# Editing an antibody Fv against a Bordetella protein

The target is a predicted ATPase from Bordetella, and the sequence used here may be just one domain of it.

Target sequence: MSARDEFRKALILLDHGKLGCGEDTLKKAIDMAKQESDPVSLVQALVCLGDLFCETGRPAKARPLLAEALDEQQSCEAQYDDLLAEEFGRARQLCGEQGWAVR

The site is mostly helical. It combines a hydrophobic patch (F7, L11, I12, L14, C48 and L52) with many acidic side chains (D15, D51, E55, E86 and E87), and takes in a short loop at G17 and K18. The binder is an antibody Fv, made of a heavy variable domain, VH, and a light one, VL.

Starting design: VH: QVQLLQSGAELVRPGSSVKISCKASGYTFTYYSVHWVKQRPGQGLEWIGQIFPLYDFIHYNGNFRDKATLTADKSSSTAYMHLSSLTSEDSAVYFCARSRLFRLRFDYWGQGTLVTVSA VL: DIQMTQSPASLSVSVGETVTITCRASENIRSNLIWYQQKQGKSPQLLVYAASNLRDGVPSRFSGSGSGTQYSLKINSLQSEDFGSYYCQHQYSSPYTFGAGTKLEIK

Residues are numbered sequentially along each chain, not by an antibody numbering scheme. Each mutant is made from the best design so far, the incumbent, and compared with it. All structures and outcomes here are computed, and none has been confirmed by experiment.

## VH Y55L

What happens when a tyrosine in CDR-H2 becomes leucine? The predicted effect of VH Y55L is strongly negative, and the starting design remains the incumbent.

VH Y55 lies against target F7, L11, Q44 and C48, while its backbone hydrogen bonds to target R8. The mutant cannot be placed on the target with confidence, so its contacts are unknown. Leucine is hydrophobic but shorter and branched, and probably cannot cover this patch as a flat ring does.

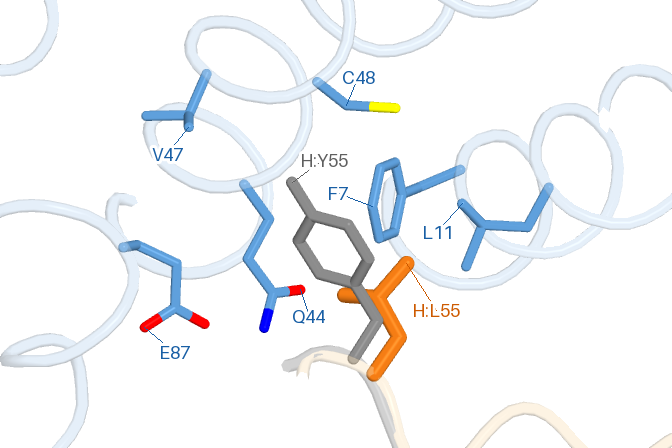
VH Y55L laid onto the incumbent's pose, with the old side chain in gray, the new one in orange and target F7, L11, Q44, V47, C48 and E87 in blue. Throughout, dashed lines are the polar contacts of just the one model drawn; a bond that most other predictions lack is treated as absent in the text.

## VH F102D

How does aspartate fare in place of the phenylalanine in CDR-H3? VH F102D comes out far behind in the prediction.

The ring of VH F102 nestles among target L14, C48, D51, L52 and E55. No reliable pose emerges for the mutant, but chemistry suggests two costs. Aspartate gives up the hydrophobic contact with the leucines, and it would bring a negative charge close to target D51 and E55.

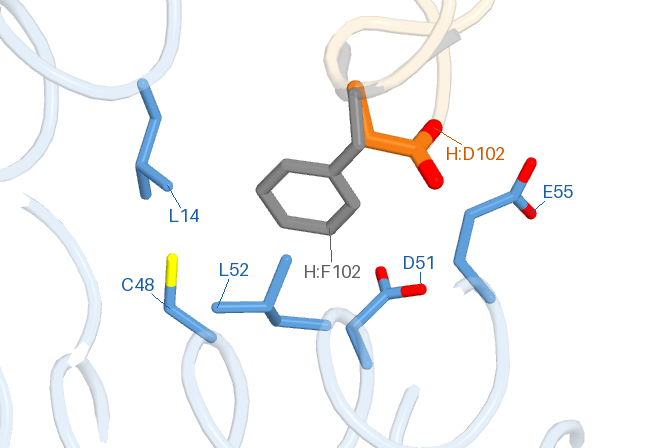
VH F102D laid onto the incumbent's pose, with target L14, C48, D51, L52 and E55.

## VH Y31G

What if a tyrosine in CDR-H1 loses its side chain altogether? The predicted effect of VH Y31G is about neutral, and the incumbent stays.

VH Y31 rests on target R90 and Q93 and hydrogen bonds to the backbone of target G89 and R90. Glycine only grazes R90, and the bond from VH H59 to target H16 also goes. In exchange, VH L54 meets target R90, VH Y55 bonds to the backbone of target C48, and VL S93 settles against target H16. These shifts may offset the loss, so a side chain with plenty of contacts can still be dispensable.

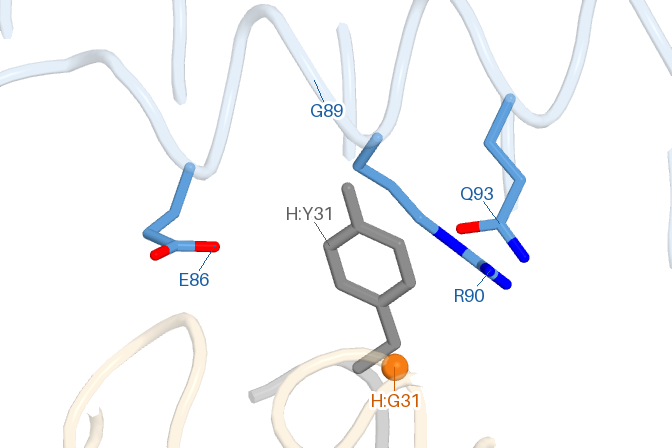
VH Y31G with target E86, G89, R90 and Q93.

## VH R100E

What does reversing a charge in CDR-H3 do? VH R100E comes out roughly level in the prediction and is not carried forward.

VH R100 forms a salt bridge with target E55, whereas glutamate puts like charges close together. That looks costly, but new contacts appear: VH L54 against target R90, VH Y55 to the backbone of target C48, and the backbone of VH F102 to target E55. They may compensate, or the salt bridge may contribute little to begin with.

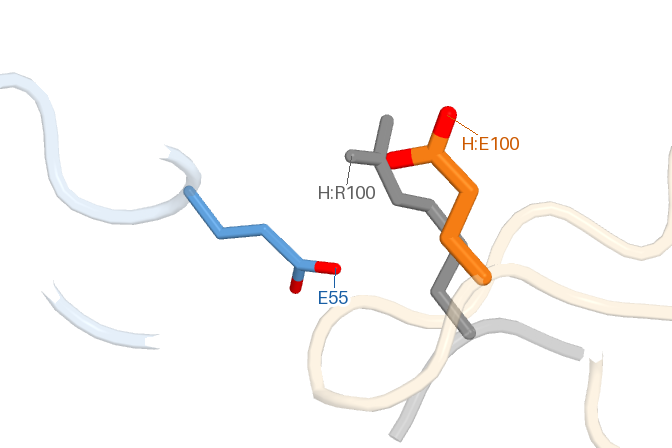
VH R100E with target E55.

## VH Y31D

Back in CDR-H1, how does aspartate do at position 31? For VH Y31D, the predicted effect is large and negative.

The tyrosine's contacts with target G89, R90 and Q93 give way to a complex too uncertain to interpret. Since glycine is tolerated here, losing the ring is unlikely to be the whole cause. The added charge is a better suspect, with target E86 nearby.

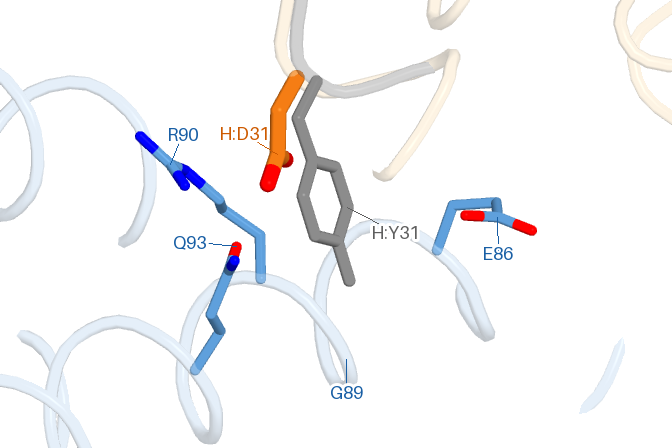
VH Y31D laid onto the incumbent's pose, with target E86, G89, R90 and Q93.

## VH L54N

What comes of swapping a CDR-H2 leucine for a polar residue of similar size? The prediction puts VH L54N far behind the incumbent.

VH L54 leans on target E86 and E87, and the mutant has no dependable pose. Acidic neighbors might seem to invite a polar partner, but glutamate also has a nonpolar stem. Leucine plausibly packs against those stems, where asparagine would shed water for little return.

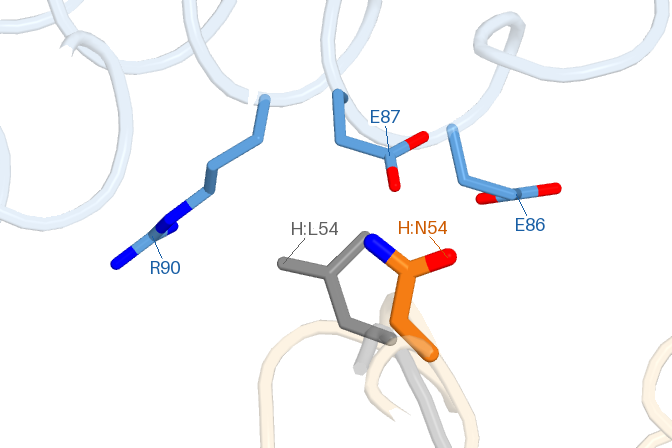
VH L54N laid onto the incumbent's pose, with target E86, E87 and R90.

## VH T28E

What about glutamate for a threonine early in CDR-H1? VH T28E has a strongly negative predicted effect.

VH T28 has no consistent contact with the target, yet the mutant's placement becomes uncertain. Lost contacts cannot explain this. Repulsion from target E86 is one possibility, and would echo VH Y31D in the same loop.

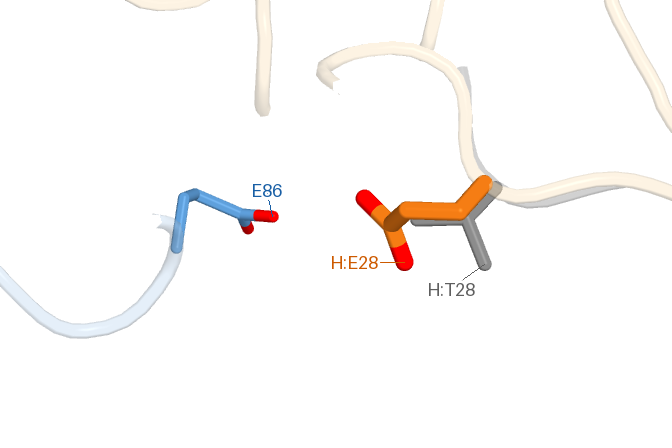
VH T28E laid onto the incumbent's pose, with target E86.

## VH F57Y

What does adding a hydroxyl to a CDR-H2 phenylalanine do? VH F57Y comes out far ahead in the prediction and becomes the incumbent.

VH F57 lies across target L11, I12 and D15. Tyrosine keeps that packing and adds a hydrogen bond to D15, although VH H59 loses its bond to target H16. The likely advantage is that tyrosine suits a boundary between two kinds of surface, with a ring for the hydrophobic residues and a hydroxyl for the carboxylate beside them.

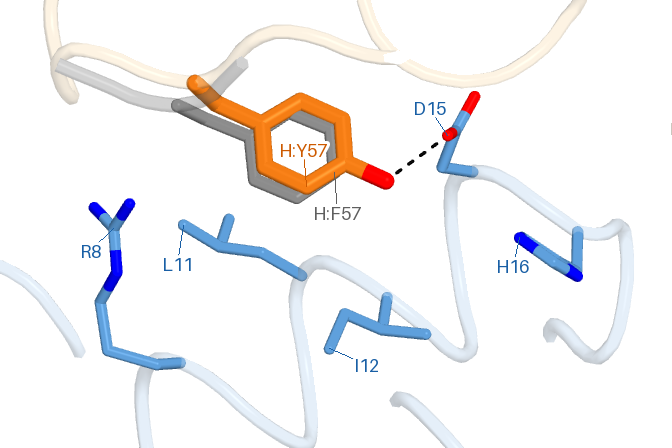
VH F57Y with target R8, L11, I12, D15 and H16.

## VH Y55N

How does asparagine fare at position 55 of CDR-H2? The predicted effect of VH Y55N is sharply negative, so the VH F57Y design stands.

The tyrosine being replaced covers target F7, L11, Q44 and C48, and without it the binder again has no convincing position. Neither hydrophobic leucine nor polar asparagine substitutes for it, which suggests that the size and shape of the aromatic side chain matter.

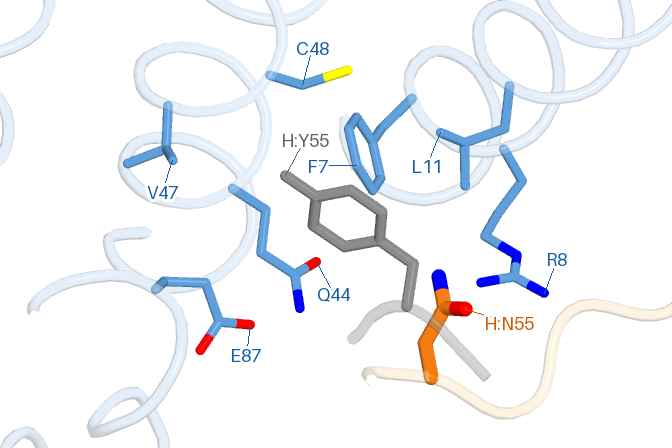
VH Y55N laid onto the incumbent's pose, with target F7, R8, L11, Q44, V47, C48 and E87.

## VH Y57M

What if the new CDR-H2 tyrosine becomes a flexible methionine? VH Y57M falls behind in the prediction.

Methionine still touches target L11 and I12, but loses both the packing and the hydrogen bond with target D15. Elsewhere, VH Y55 gains a bond to target E87, while VH L54 leaves that residue, VH Y31 loses its bond to the backbone of target G89, and the backbone of VH D56 lets go of target R8. Together with the phenylalanine comparison, this points to engagement of D15 as tyrosine's advantage.

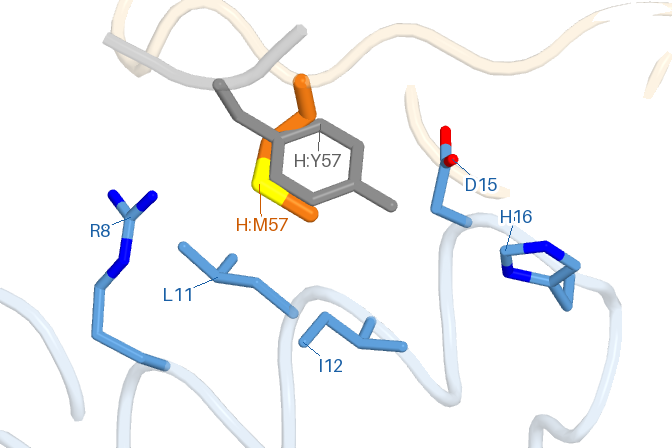
VH Y57M with target R8, L11, I12, D15 and H16.

## VL S93G

What does trimming a CDR-L3 serine to glycine do? The predicted effect of VL S93G is positive, and this mutant, which retains VH F57Y, is the new incumbent.

Serine only brushes target H16, whereas glycine forms a hydrogen bond with it, backbone to backbone. VL Y92 also comes to rest on target G17 and K18, and VH L101 on target D15. Glycine's small size and backbone freedom probably let CDR-L3 fit more closely against the target's loop.

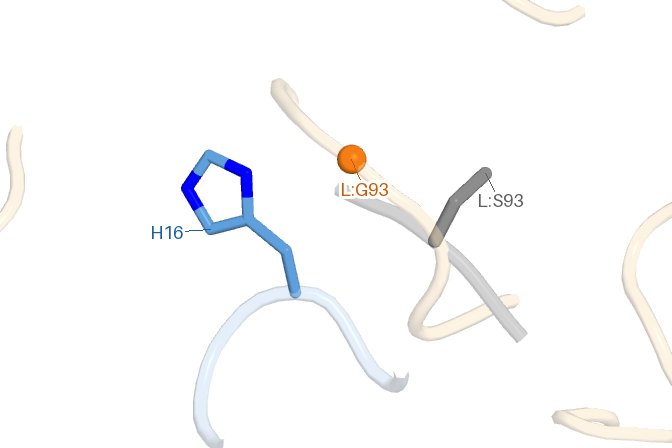
VL S93G with target H16.

## VL N32R

How does a long, basic side chain do in CDR-L1? VL N32R comes out behind in the prediction and is dropped.

VL N32 makes only glancing contact with target G17. Arginine hydrogen bonds to that residue's backbone and packs against target G17 and L19, so the contacts do not explain the setback. Confining a flexible, charged side chain with no acidic partner may cost more than those contacts return.

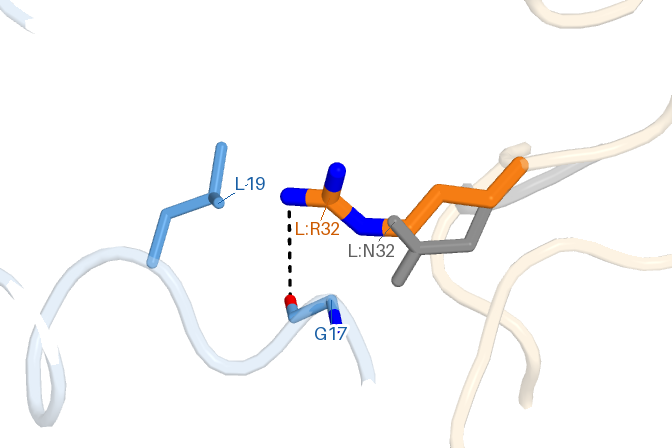
VL N32R with target G17 and L19.

## VH S33V

What happens when a CDR-H1 serine becomes valine? With VH S33V, the predicted effect is negative.

Neither residue makes lasting contact with the target. However, VH L101 loses its packing on target D15, and VL Y92 loses its packing on target G17 and K18. These are the contacts that arrived with VL S93G. The branched valine may nudge neighboring loops, disturbing the interface indirectly.

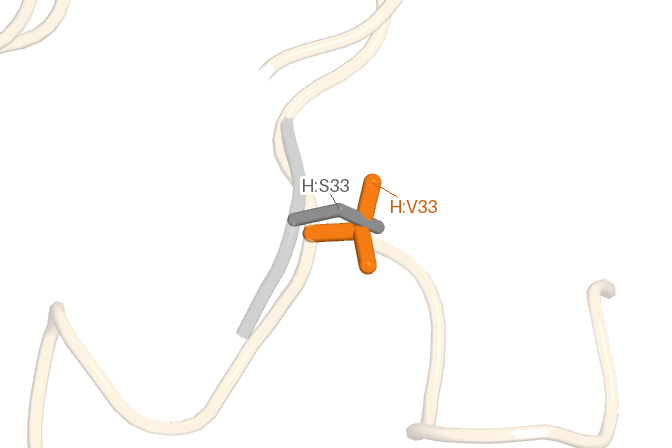
VH S33V, with no target residue close enough to be drawn.

## VH Y31W

How does a larger ring fare at position 31 of CDR-H1? VH Y31W leaves the prediction essentially unchanged, and the incumbent holds.

In the incumbent, VH Y31 packs against target E86, G89, R90 and Q93 and bonds to the backbone of G89 and R90. Tryptophan keeps most of the packing and bonds to the backbone of E86 instead. With glycine also tolerated, size seems to matter little here, leaving charge as the likelier problem with aspartate.

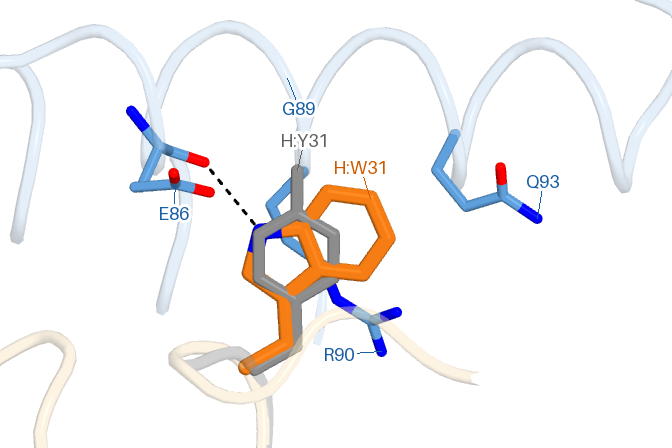
VH Y31W with target E86, G89, R90 and Q93.

## VH R103A

What does cutting a CDR-H3 arginine back to alanine do? VH R103A comes out about even in the prediction and is not adopted.

VH R103 lies along target E55 and T56 and hydrogen bonds to the backbone of E55. Alanine scarcely reaches E55, while VH L104 gains a contact with target G17. Either that makes up the difference, or the arginine adds little.

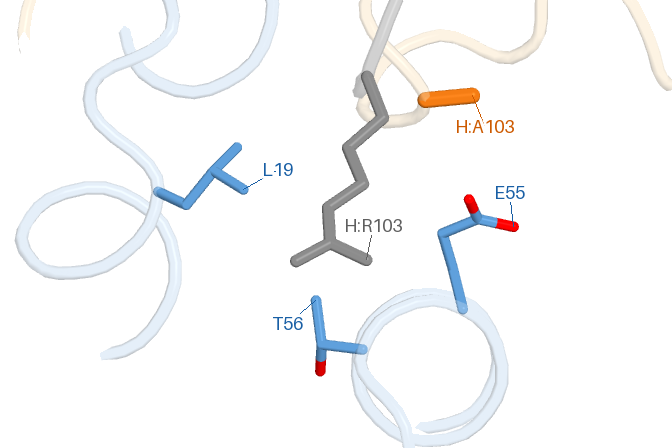
VH R103A with target L19, E55 and T56.

## The resulting design

The best design carries VH F57Y and VL S93G. It comes out far ahead of the start in the prediction, with a confidently modelled interface.

Final design: VH: QVQLLQSGAELVRPGSSVKISCKASGYTFTYYSVHWVKQRPGQGLEWIGQIFPLYDYIHYNGNFRDKATLTADKSSSTAYMHLSSLTSEDSAVYFCARSRLFRLRFDYWGQGTLVTVSA VL: DIQMTQSPASLSVSVGETVTITCRASENIRSNLIWYQQKQGKSPQLLVYAASNLRDGVPSRFSGSGSGTQYSLKINSLQSEDFGSYYCQHQYGSPYTFGAGTKLEIK

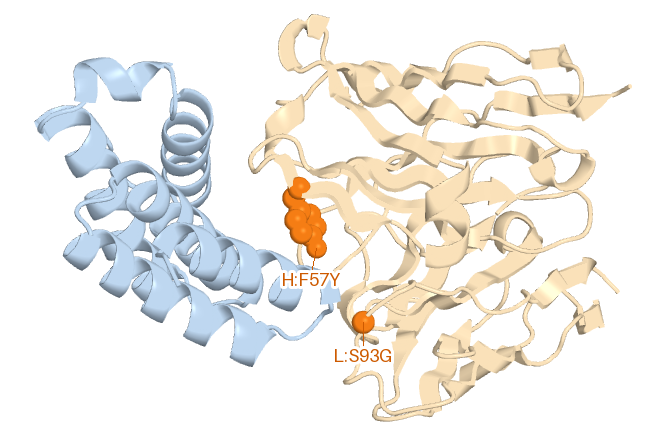
The final complex, with the target in pale blue, the binder in pale orange and the side chains that differ from the start as orange spheres.

## What this target wants from a binder

The predictions favor aromatic and hydrophobic side chains at the core: tyrosine at VH 55 over target F7 and L11, phenylalanine at VH 102 against target L14 and L52, and leucine at VH 54 beside target E86 and E87. At VH 57 they favor tyrosine, which both covers target L11 and I12 and bonds to D15. That aspartate is a polar hub, also engaged by VH Q50 and H59 and by VL Q91 and Y96, though those positions are untested.

Small residues are preferred in two places: glycine at VL 93, where the backbone meets target H16, and serine over valine at VH 33. There is more freedom at VH 31, 100 and 103, despite their visible contacts.

The predictions argue against smaller or more polar replacements for the core residues, and against arginine at VL 32. They also disfavor acidic side chains at VH 28, 31 and 102, although the tolerated glutamate at VH 100 shows that the cost of a negative charge depends on where it sits.